Improving a minibinder against bacterial 6,7-dimethyl-8-ribityllumazine synthase

The target is bacterial 6,7-dimethyl-8-ribityllumazine synthase, with this sequence: MKTTVDTSGLPRIERPRAIHILCSKWYPELVRSLTTTCEKVLRANGFTDVITHTLPGSLELPLAARDLLAEDREHAIDAIICFGVIVKGETYHFEMISNECIRGLGDVMHEFRRPVIVEVIPVTDIAHAAVRAADDEYNKGIEAAVAAIEMIAWRRRVTRT

The minibinder starts as: SLESVKELIKVYKKMAKKDIKKVKKAYKDGVISKKEAKKLIKKAKKNFKEAAAKAPEEQKSGGH

Here is the predicted structure of the unmutated complex.
Amino acid sequence: MKTTVDTSGLPRIERPRAIHILCSKWYPELVRSLTTTCEKVLRANGFTDVITHTLPGSLELPLAARDLLAEDREHAIDAIICFGVIVKGETYHFEMISNECIRGLGDVMHEFRRPVIVEVIPVTDIAHAAVRAADDEYNKGIEAAVAAIEMIAWRRRVTRT
Amino acid sequence: SLESVKELIKVYKKMAKKDIKKVKKAYKDGVISKKEAKKLIKKAKKNFKEAAAKAPEEQKSGGH
């Protein structure tokens, strides 16, 4: 079921740090719609340092996230947001790829204790991904940005980060 | 399959059309100049062309 999220009344983040967006190179117009929508929400909420990286595929997202956080000795990154589209077509590795991507990103998030928001979209039909990447209020880029902002606010309130 | 590639290209084309429509509205509304509108329309068409060319490989690989 398609859902929307309310972007009004989001918590205000004092001195926002960088947001890194990591995305798969595959299905570039779908992923671009997700990332540009996400970036618009972030910028509207005070995040001016938003950096987008394109990786060879969704399986490479966990290592890229790990490398960014491992090299971030000054704690300059507030969150990582990941986008990708994986279609169950001619390959039977669909579930393994999706599961390893999500598992790997979860490991990185817990290892470095930073929000890592995952909007890697596994679908059996490309039309389902297109619905989630359409330029409207159902675009998953909105939900990803909202989740990142809410997690940053929550963690700053309950930790010293 | 050829049918799944055609469906993906149709999705990309619809996205490009929507982007171009938004650019034209922004120009009509005075938000952007004619020069800016031409540049953005050209970019939307280029993005579609490049994405469509890659579609056969994407449907074969499943995007991984």

Every structure and every effect on binding described here is a computational prediction, not a measurement.

The first round combines Met15→Leu, Asn47→Arg, Lys54→Gln and Ser61→Thr. Met15, in the binder's first helix, rests on the target's Glu29 and Leu30. In the second helix, Lys54 hydrogen-bonds to the backbone of target Lys25, while Asn47 and Ser61 only graze the surface. The change seems to hurt predicted binding badly. No reliable bound arrangement emerges, so no single substitution can be blamed, and the starting design remains the parent sequence.

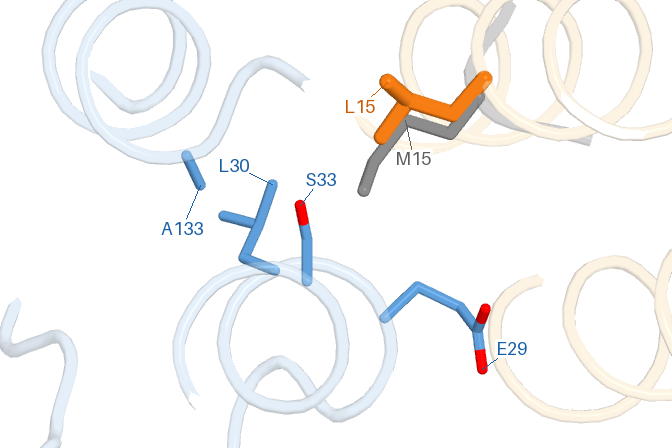
Met15→Leu overlaid on the parent pose near target Glu29, Leu30 and Ser33, with the old side chain gray, the new one orange and target residues blue. In every panel, a dashed line is a polar contact in that particular model; the description keeps to bonds found in a majority of the models.

The next round tries Gln59→Tyr, Lys60→Asn and Gly63→Met. Gln59 hydrogen-bonds to target Tyr27, Lys60 has no lasting contact, and Gly63, in the binder's tail, skims the area around target Trp26. Set against the parent sequence, this variant is predicted to be a roughly equivalent binder and is set aside. Met63 leans on Trp26, but Tyr59 loses the hydrogen bond, so gains and losses may cancel.

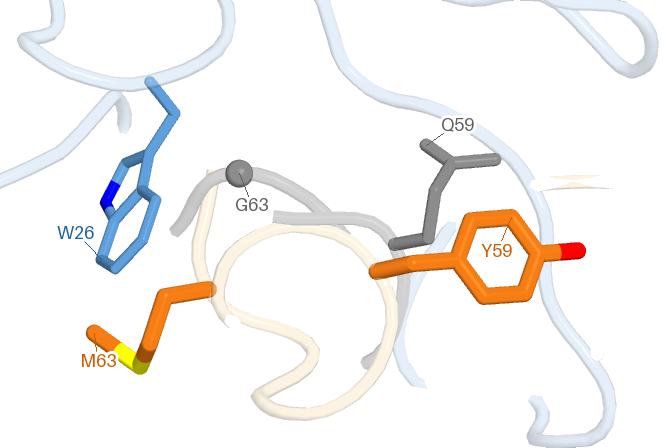
Gly63→Met and Gln59→Tyr with target Trp26, the old binder overlaid on the new pose.

Asn47→Arg now comes alone, at a position that only brushes the target's Glu29 and Arg32. It increases the binder's predicted affinity and joins the parent sequence. The long, positive arginine forms a salt bridge with Glu29 and lies against Arg32. That bridge probably outweighs both the repulsion between the arginines and the loss of binder Asp19's bridge to Arg32.

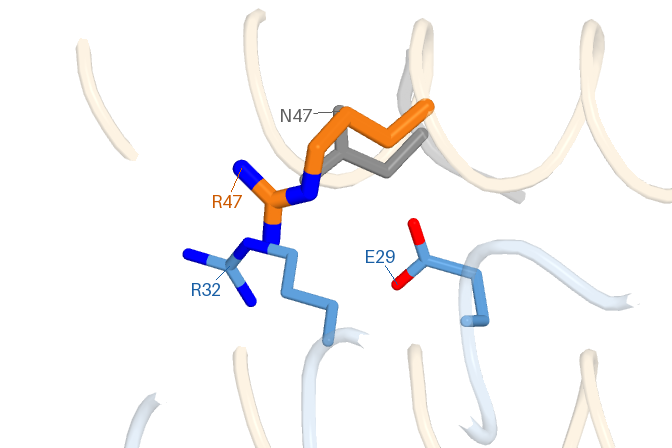
Asn47→Arg with target Glu29 and Arg32.

Glu58→Asp shortens a second-helix residue that sits against target Trp26 and Tyr27 and hydrogen-bonds to the Tyr27 backbone. The variant is predicted to leave the binder far better able to bind, and is carried forward. Asp58 keeps those contacts, and hydrogen bonds to Tyr27 return from its own backbone and from binder Gln59. The shorter acid may seat this end of the helix more snugly.

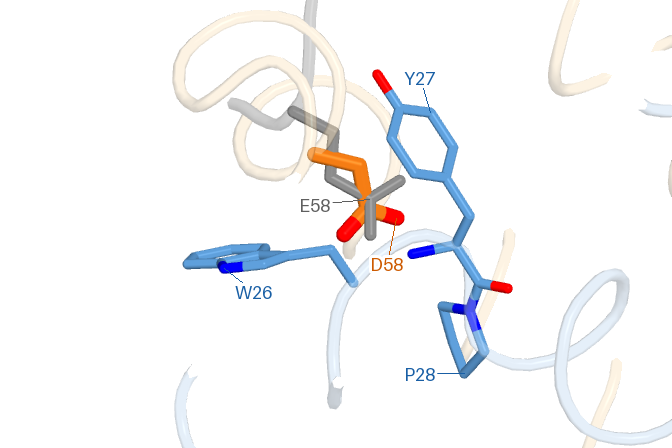
Glu58→Asp with target Trp26, Tyr27 and Pro28.

Tyr12→Phe, Met15→Leu and Asp58→Asn follow. Tyr12 touches target Glu29, Met15 touches Glu29 and Leu30, and Asp58 holds Trp26 and Tyr27. My read of the prediction is a large loss in affinity, so the parent sequence stays. The variant finds no dependable pose. Removing the charge at 58 could matter, but this round cannot separate that from the other changes.

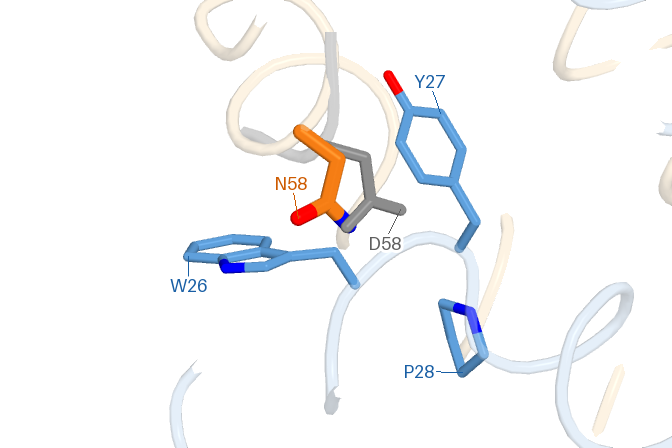
Asp58→Asn overlaid on the parent pose near target Trp26, Tyr27 and Pro28.

Another round brings Glu57→Leu, Asp58→Phe and Ser61→Ile, all beside target Trp26, which Glu57 grazes and the other two rest against. Following these substitutions, predicted binding is sharply reduced, and they are dropped. The complex cannot be modelled with confidence. Greasy side chains might seem to suit a tryptophan, but phenylalanine cannot make Asp58's side-chain hydrogen bond, and the added bulk may crowd the site.

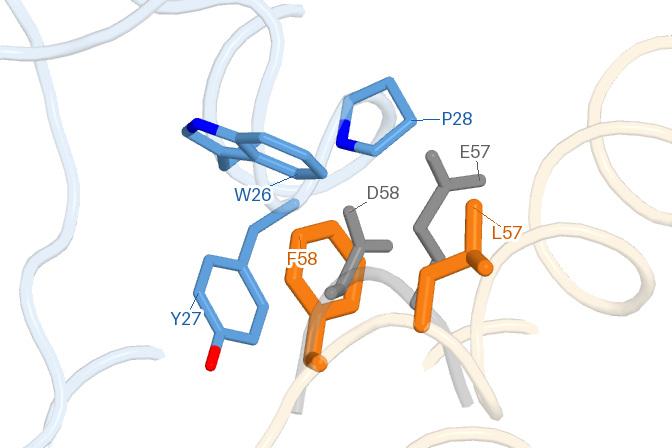
Asp58→Phe and Glu57→Leu overlaid on the parent pose near target Trp26, Tyr27 and Pro28.

Lys22→Asn alters a first-helix residue that forms a salt bridge with target Asp135. The change seems to hurt predicted binding severely, and Lys22 stays. The short, neutral asparagine scarcely reaches Asp135, and some more distant contacts shift too. Because this substitution stands alone, it is good evidence that the position favors a long, positive side chain.

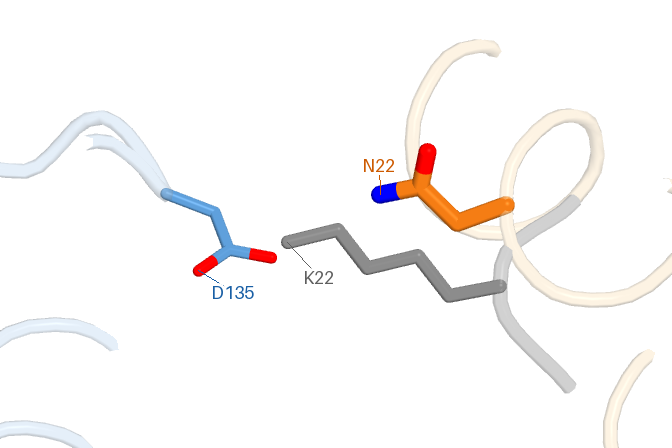
Lys22→Asn with target Asp135.

Glu7→Asn, Leu8→Glu and Lys18→Leu also lie in the first helix. Glu7 touches target Ile126 near the like-charged Asp125, Leu8 nestles against Tyr27 and Ile126, and Lys18 hydrogen-bonds to the Asp135 backbone. Compared with the parent sequence, the variant is predicted to be a much weaker binder and is discarded. No convincing pose remains. Placing a charge in Leu8's hydrophobic contact is a plausible cause, as is losing Lys18's bond.

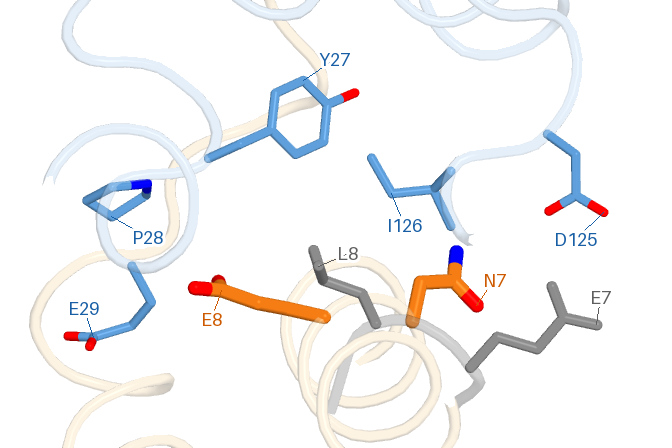
Leu8→Glu and Glu7→Asn with target Tyr27, Pro28, Glu29, Asp125 and Ile126.

Next come Lys10→Glu, Met15→Leu and Gln59→Ile. Lys10 makes no stable contact, Met15 lies on target Glu29 and Leu30, and Gln59 touches and hydrogen-bonds to Tyr27. Together they increase predicted affinity, and all three enter the parent sequence. Glu10 stays free, Leu15 moves onto target Ser33, and Ile59 meets Glu90. Binder Leu8 gains contact with Leu30, Tyr12 returns to Tyr27, and Asp19 bridges to Arg32 again. Better overall packing may explain the gain. Leu15 also appeared in two losing rounds, which shows how little a combination reveals about any one member.

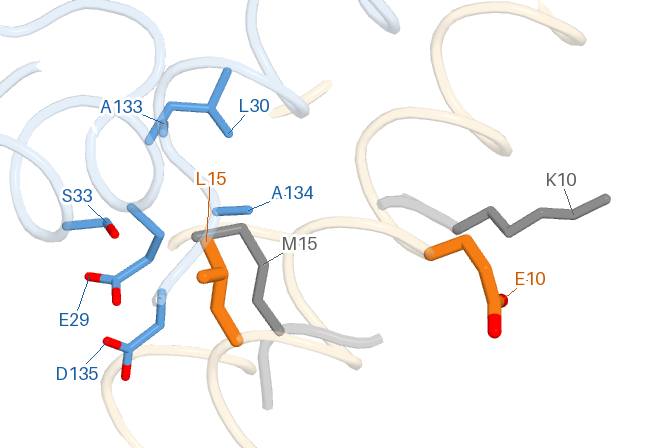
Met15→Leu and Lys10→Glu with target Glu29, Leu30, Ser33 and Asp135.

Ser4→Gln changes a first-helix residue with no consistent target contact. The binder is expected to be about as able to bind as before, and keeps Ser4. The glutamine finds no partner either, which likely explains the result.

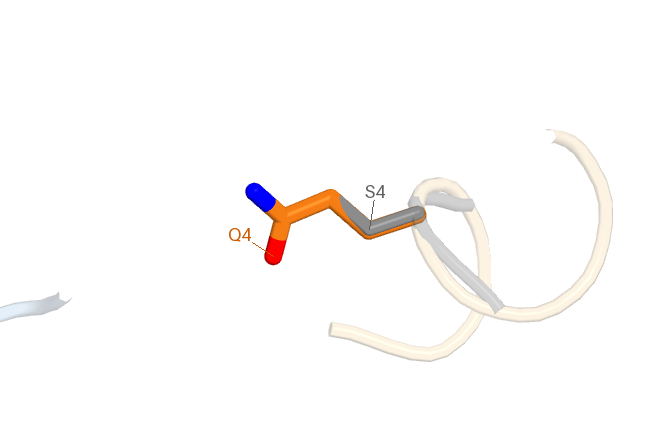
Ser4→Gln, with no target residue near enough to draw.

Ser33→Thr affects the binder's own Ser33, in the loop between its helices and clear of the target. My read of the prediction is no real difference, so the parent sequence stands. Threonine likewise makes no lasting contact.

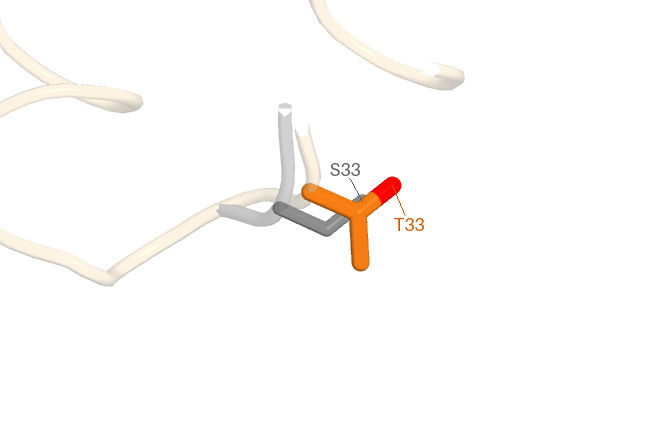
Binder Ser33→Thr, with no target residue near enough to draw.

The following round joins Ser4→Lys, Glu7→Ile and Ser61→Asn. Ser4 is free, Glu7 lies on target Ile126 near Asp125, and Ser61 touches Trp26. Predicted binding is essentially unaltered, and none is kept. Asn61 preserves the Trp26 contact, while Lys4 and Ile7 only skim the target. Removing the acid near Asp125 may be offset by looser packing.

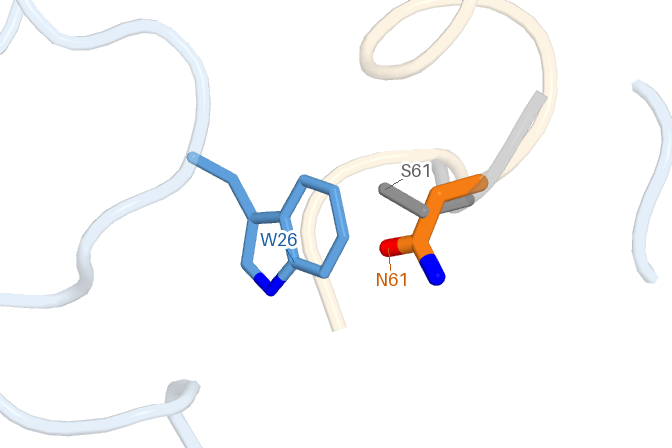
Ser61→Asn with target Trp26.

Val11→Lys, Leu15→Pro, Lys18→Arg and His64→Asn come next. On the target, Val11 touches Ala130, Leu15 touches Ser33, Lys18 bonds to the Asp135 backbone, and the tail's His64 rests on Ile97. The set seems to hurt predicted binding greatly and is rejected. No trustworthy pose is found. Proline tends to break helices and lysine poorly suits a small hydrophobic contact, so either could be responsible.

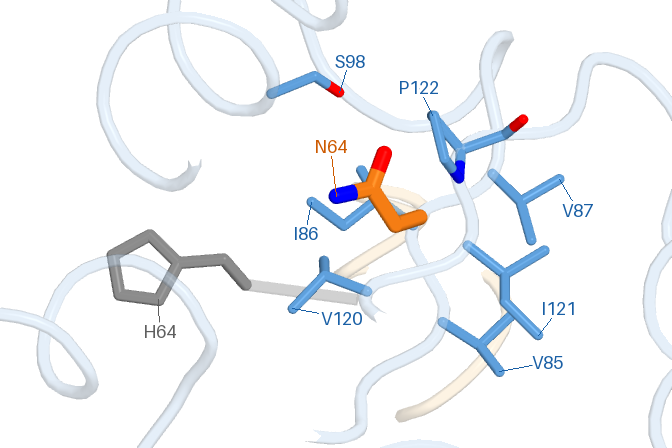
His64→Asn overlaid on the parent pose near target Val85, Ile86, Val87 and Ile121.

Another round combines Ser4→Gln, Glu7→Ile, Lys22→Arg and His64→Arg. Ser4 is unengaged, Glu7 sits by target Asp125 and Ile126, Lys22 pairs with Asp135, and His64 touches Ile97. The variant is predicted to be a stronger binder than the parent sequence and replaces it. Gln4 now hydrogen-bonds to Asp125 and the Ile126 backbone, Ile7 lies on Ile126 and Ala127, and Arg22 keeps the Asp135 bridge despite nearing target Lys40. Arg64 rests on target Trp26 and Gly57, bonds through its backbone to Ser58, and forms a salt bridge with Glu60. That bridge is an appealing explanation, but no variant isolates it. Gln4 made no difference alone, so its contacts appear to depend on context.

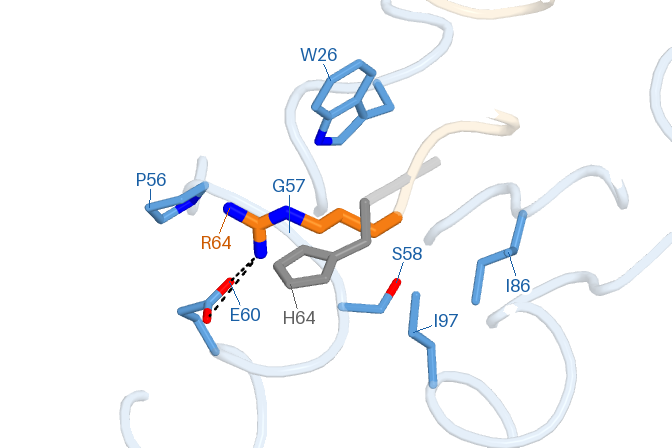
His64→Arg with target Trp26, Gly57, Ser58, Glu60 and Ile97.

Tyr12→Asn, Leu15→Ile, Asp58→Phe and Arg64→Tyr are tried together. Tyr12 covers target Glu29 and Leu30, Leu15 touches Ser33 and Asp135, Asp58 holds Trp26 and Tyr27, and Arg64 pairs with Glu60. The changes greatly decrease predicted affinity and are dropped. With no reliable pose, the cause is uncertain, though the new side chains probably give up both packing and polar contacts.

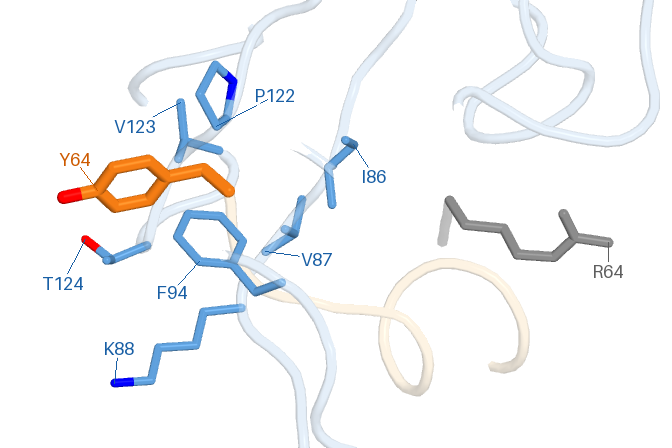
Arg64→Tyr overlaid on the parent pose near target Ile86, Val87, Lys88 and Phe94.

Gln4→Arg, Leu15→Tyr, Asp58→Ser and Arg64→Met form the next set. Gln4 bonds to target Asp125 and Ile126, Leu15 lies on Ser33 and Asp135, Asp58 grips Trp26 and Tyr27, and Arg64 bridges to Glu60. The binder is predicted to be far less able to bind, so the parent sequence stays. Arg4 and Tyr15 find new backbone hydrogen bonds on the target, but Ser58 loses Trp26, and Met64 gives up the salt bridge and makes only glancing contact. The new bonds apparently cannot make up for what is lost.

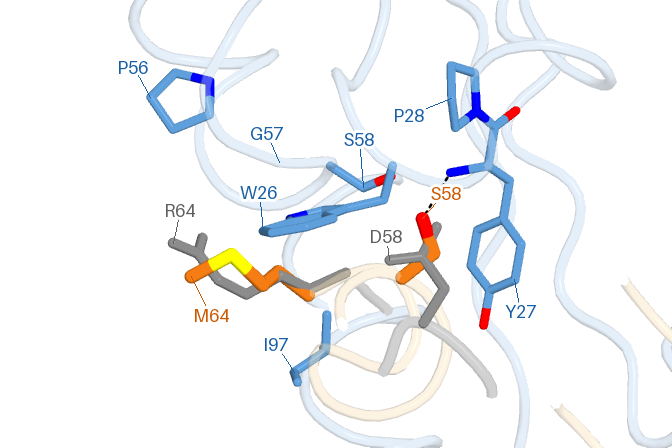
Arg64→Met and Asp58→Ser with target Trp26, Tyr27, Gly57 and Ser58.

The best design, predicted to bind far better than the start and with a confidently modelled interface, is: SLEQVKILIEVYKKLAKKDIKRVKKAYKDGVISKKEAKKLIKKAKKRFKEAAAKAPEDIKSGGR

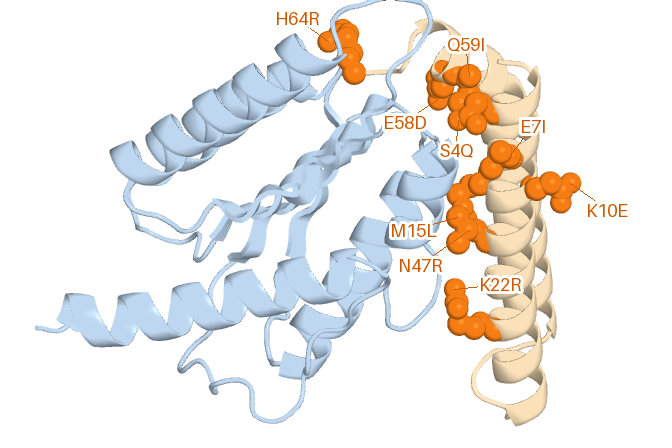
The final complex, with the target pale blue, the binder pale orange and side chains that differ from the start as orange spheres.

For this target, the predictions favor a first helix with hydrophobic side chains at binder positions 7, 8, 11, 12 and 15, spread over target Tyr27, Leu30, Ser33, Ile126 and Ala130. Polar residues flank them, with Gln4 bonding to target Asp125 and Lys18 to the Asp135 backbone.

Single substitutions give the clearest preferences: a long, positive residue at 22 for target Asp135, arginine at 47 for Glu29, and aspartate at 58 against Trp26 and Tyr27. Isoleucine at 59, beside target Tyr27 and Ile126, and arginine at 64, facing Glu60, are favored only as parts of combinations.

The predictions argue against removing the charge at 22. With less certainty, since these changes came in groups, they also argue against replacing Asp58, putting charges at 8 or 11, placing proline in the first helix, and trading Arg64 for an uncharged residue.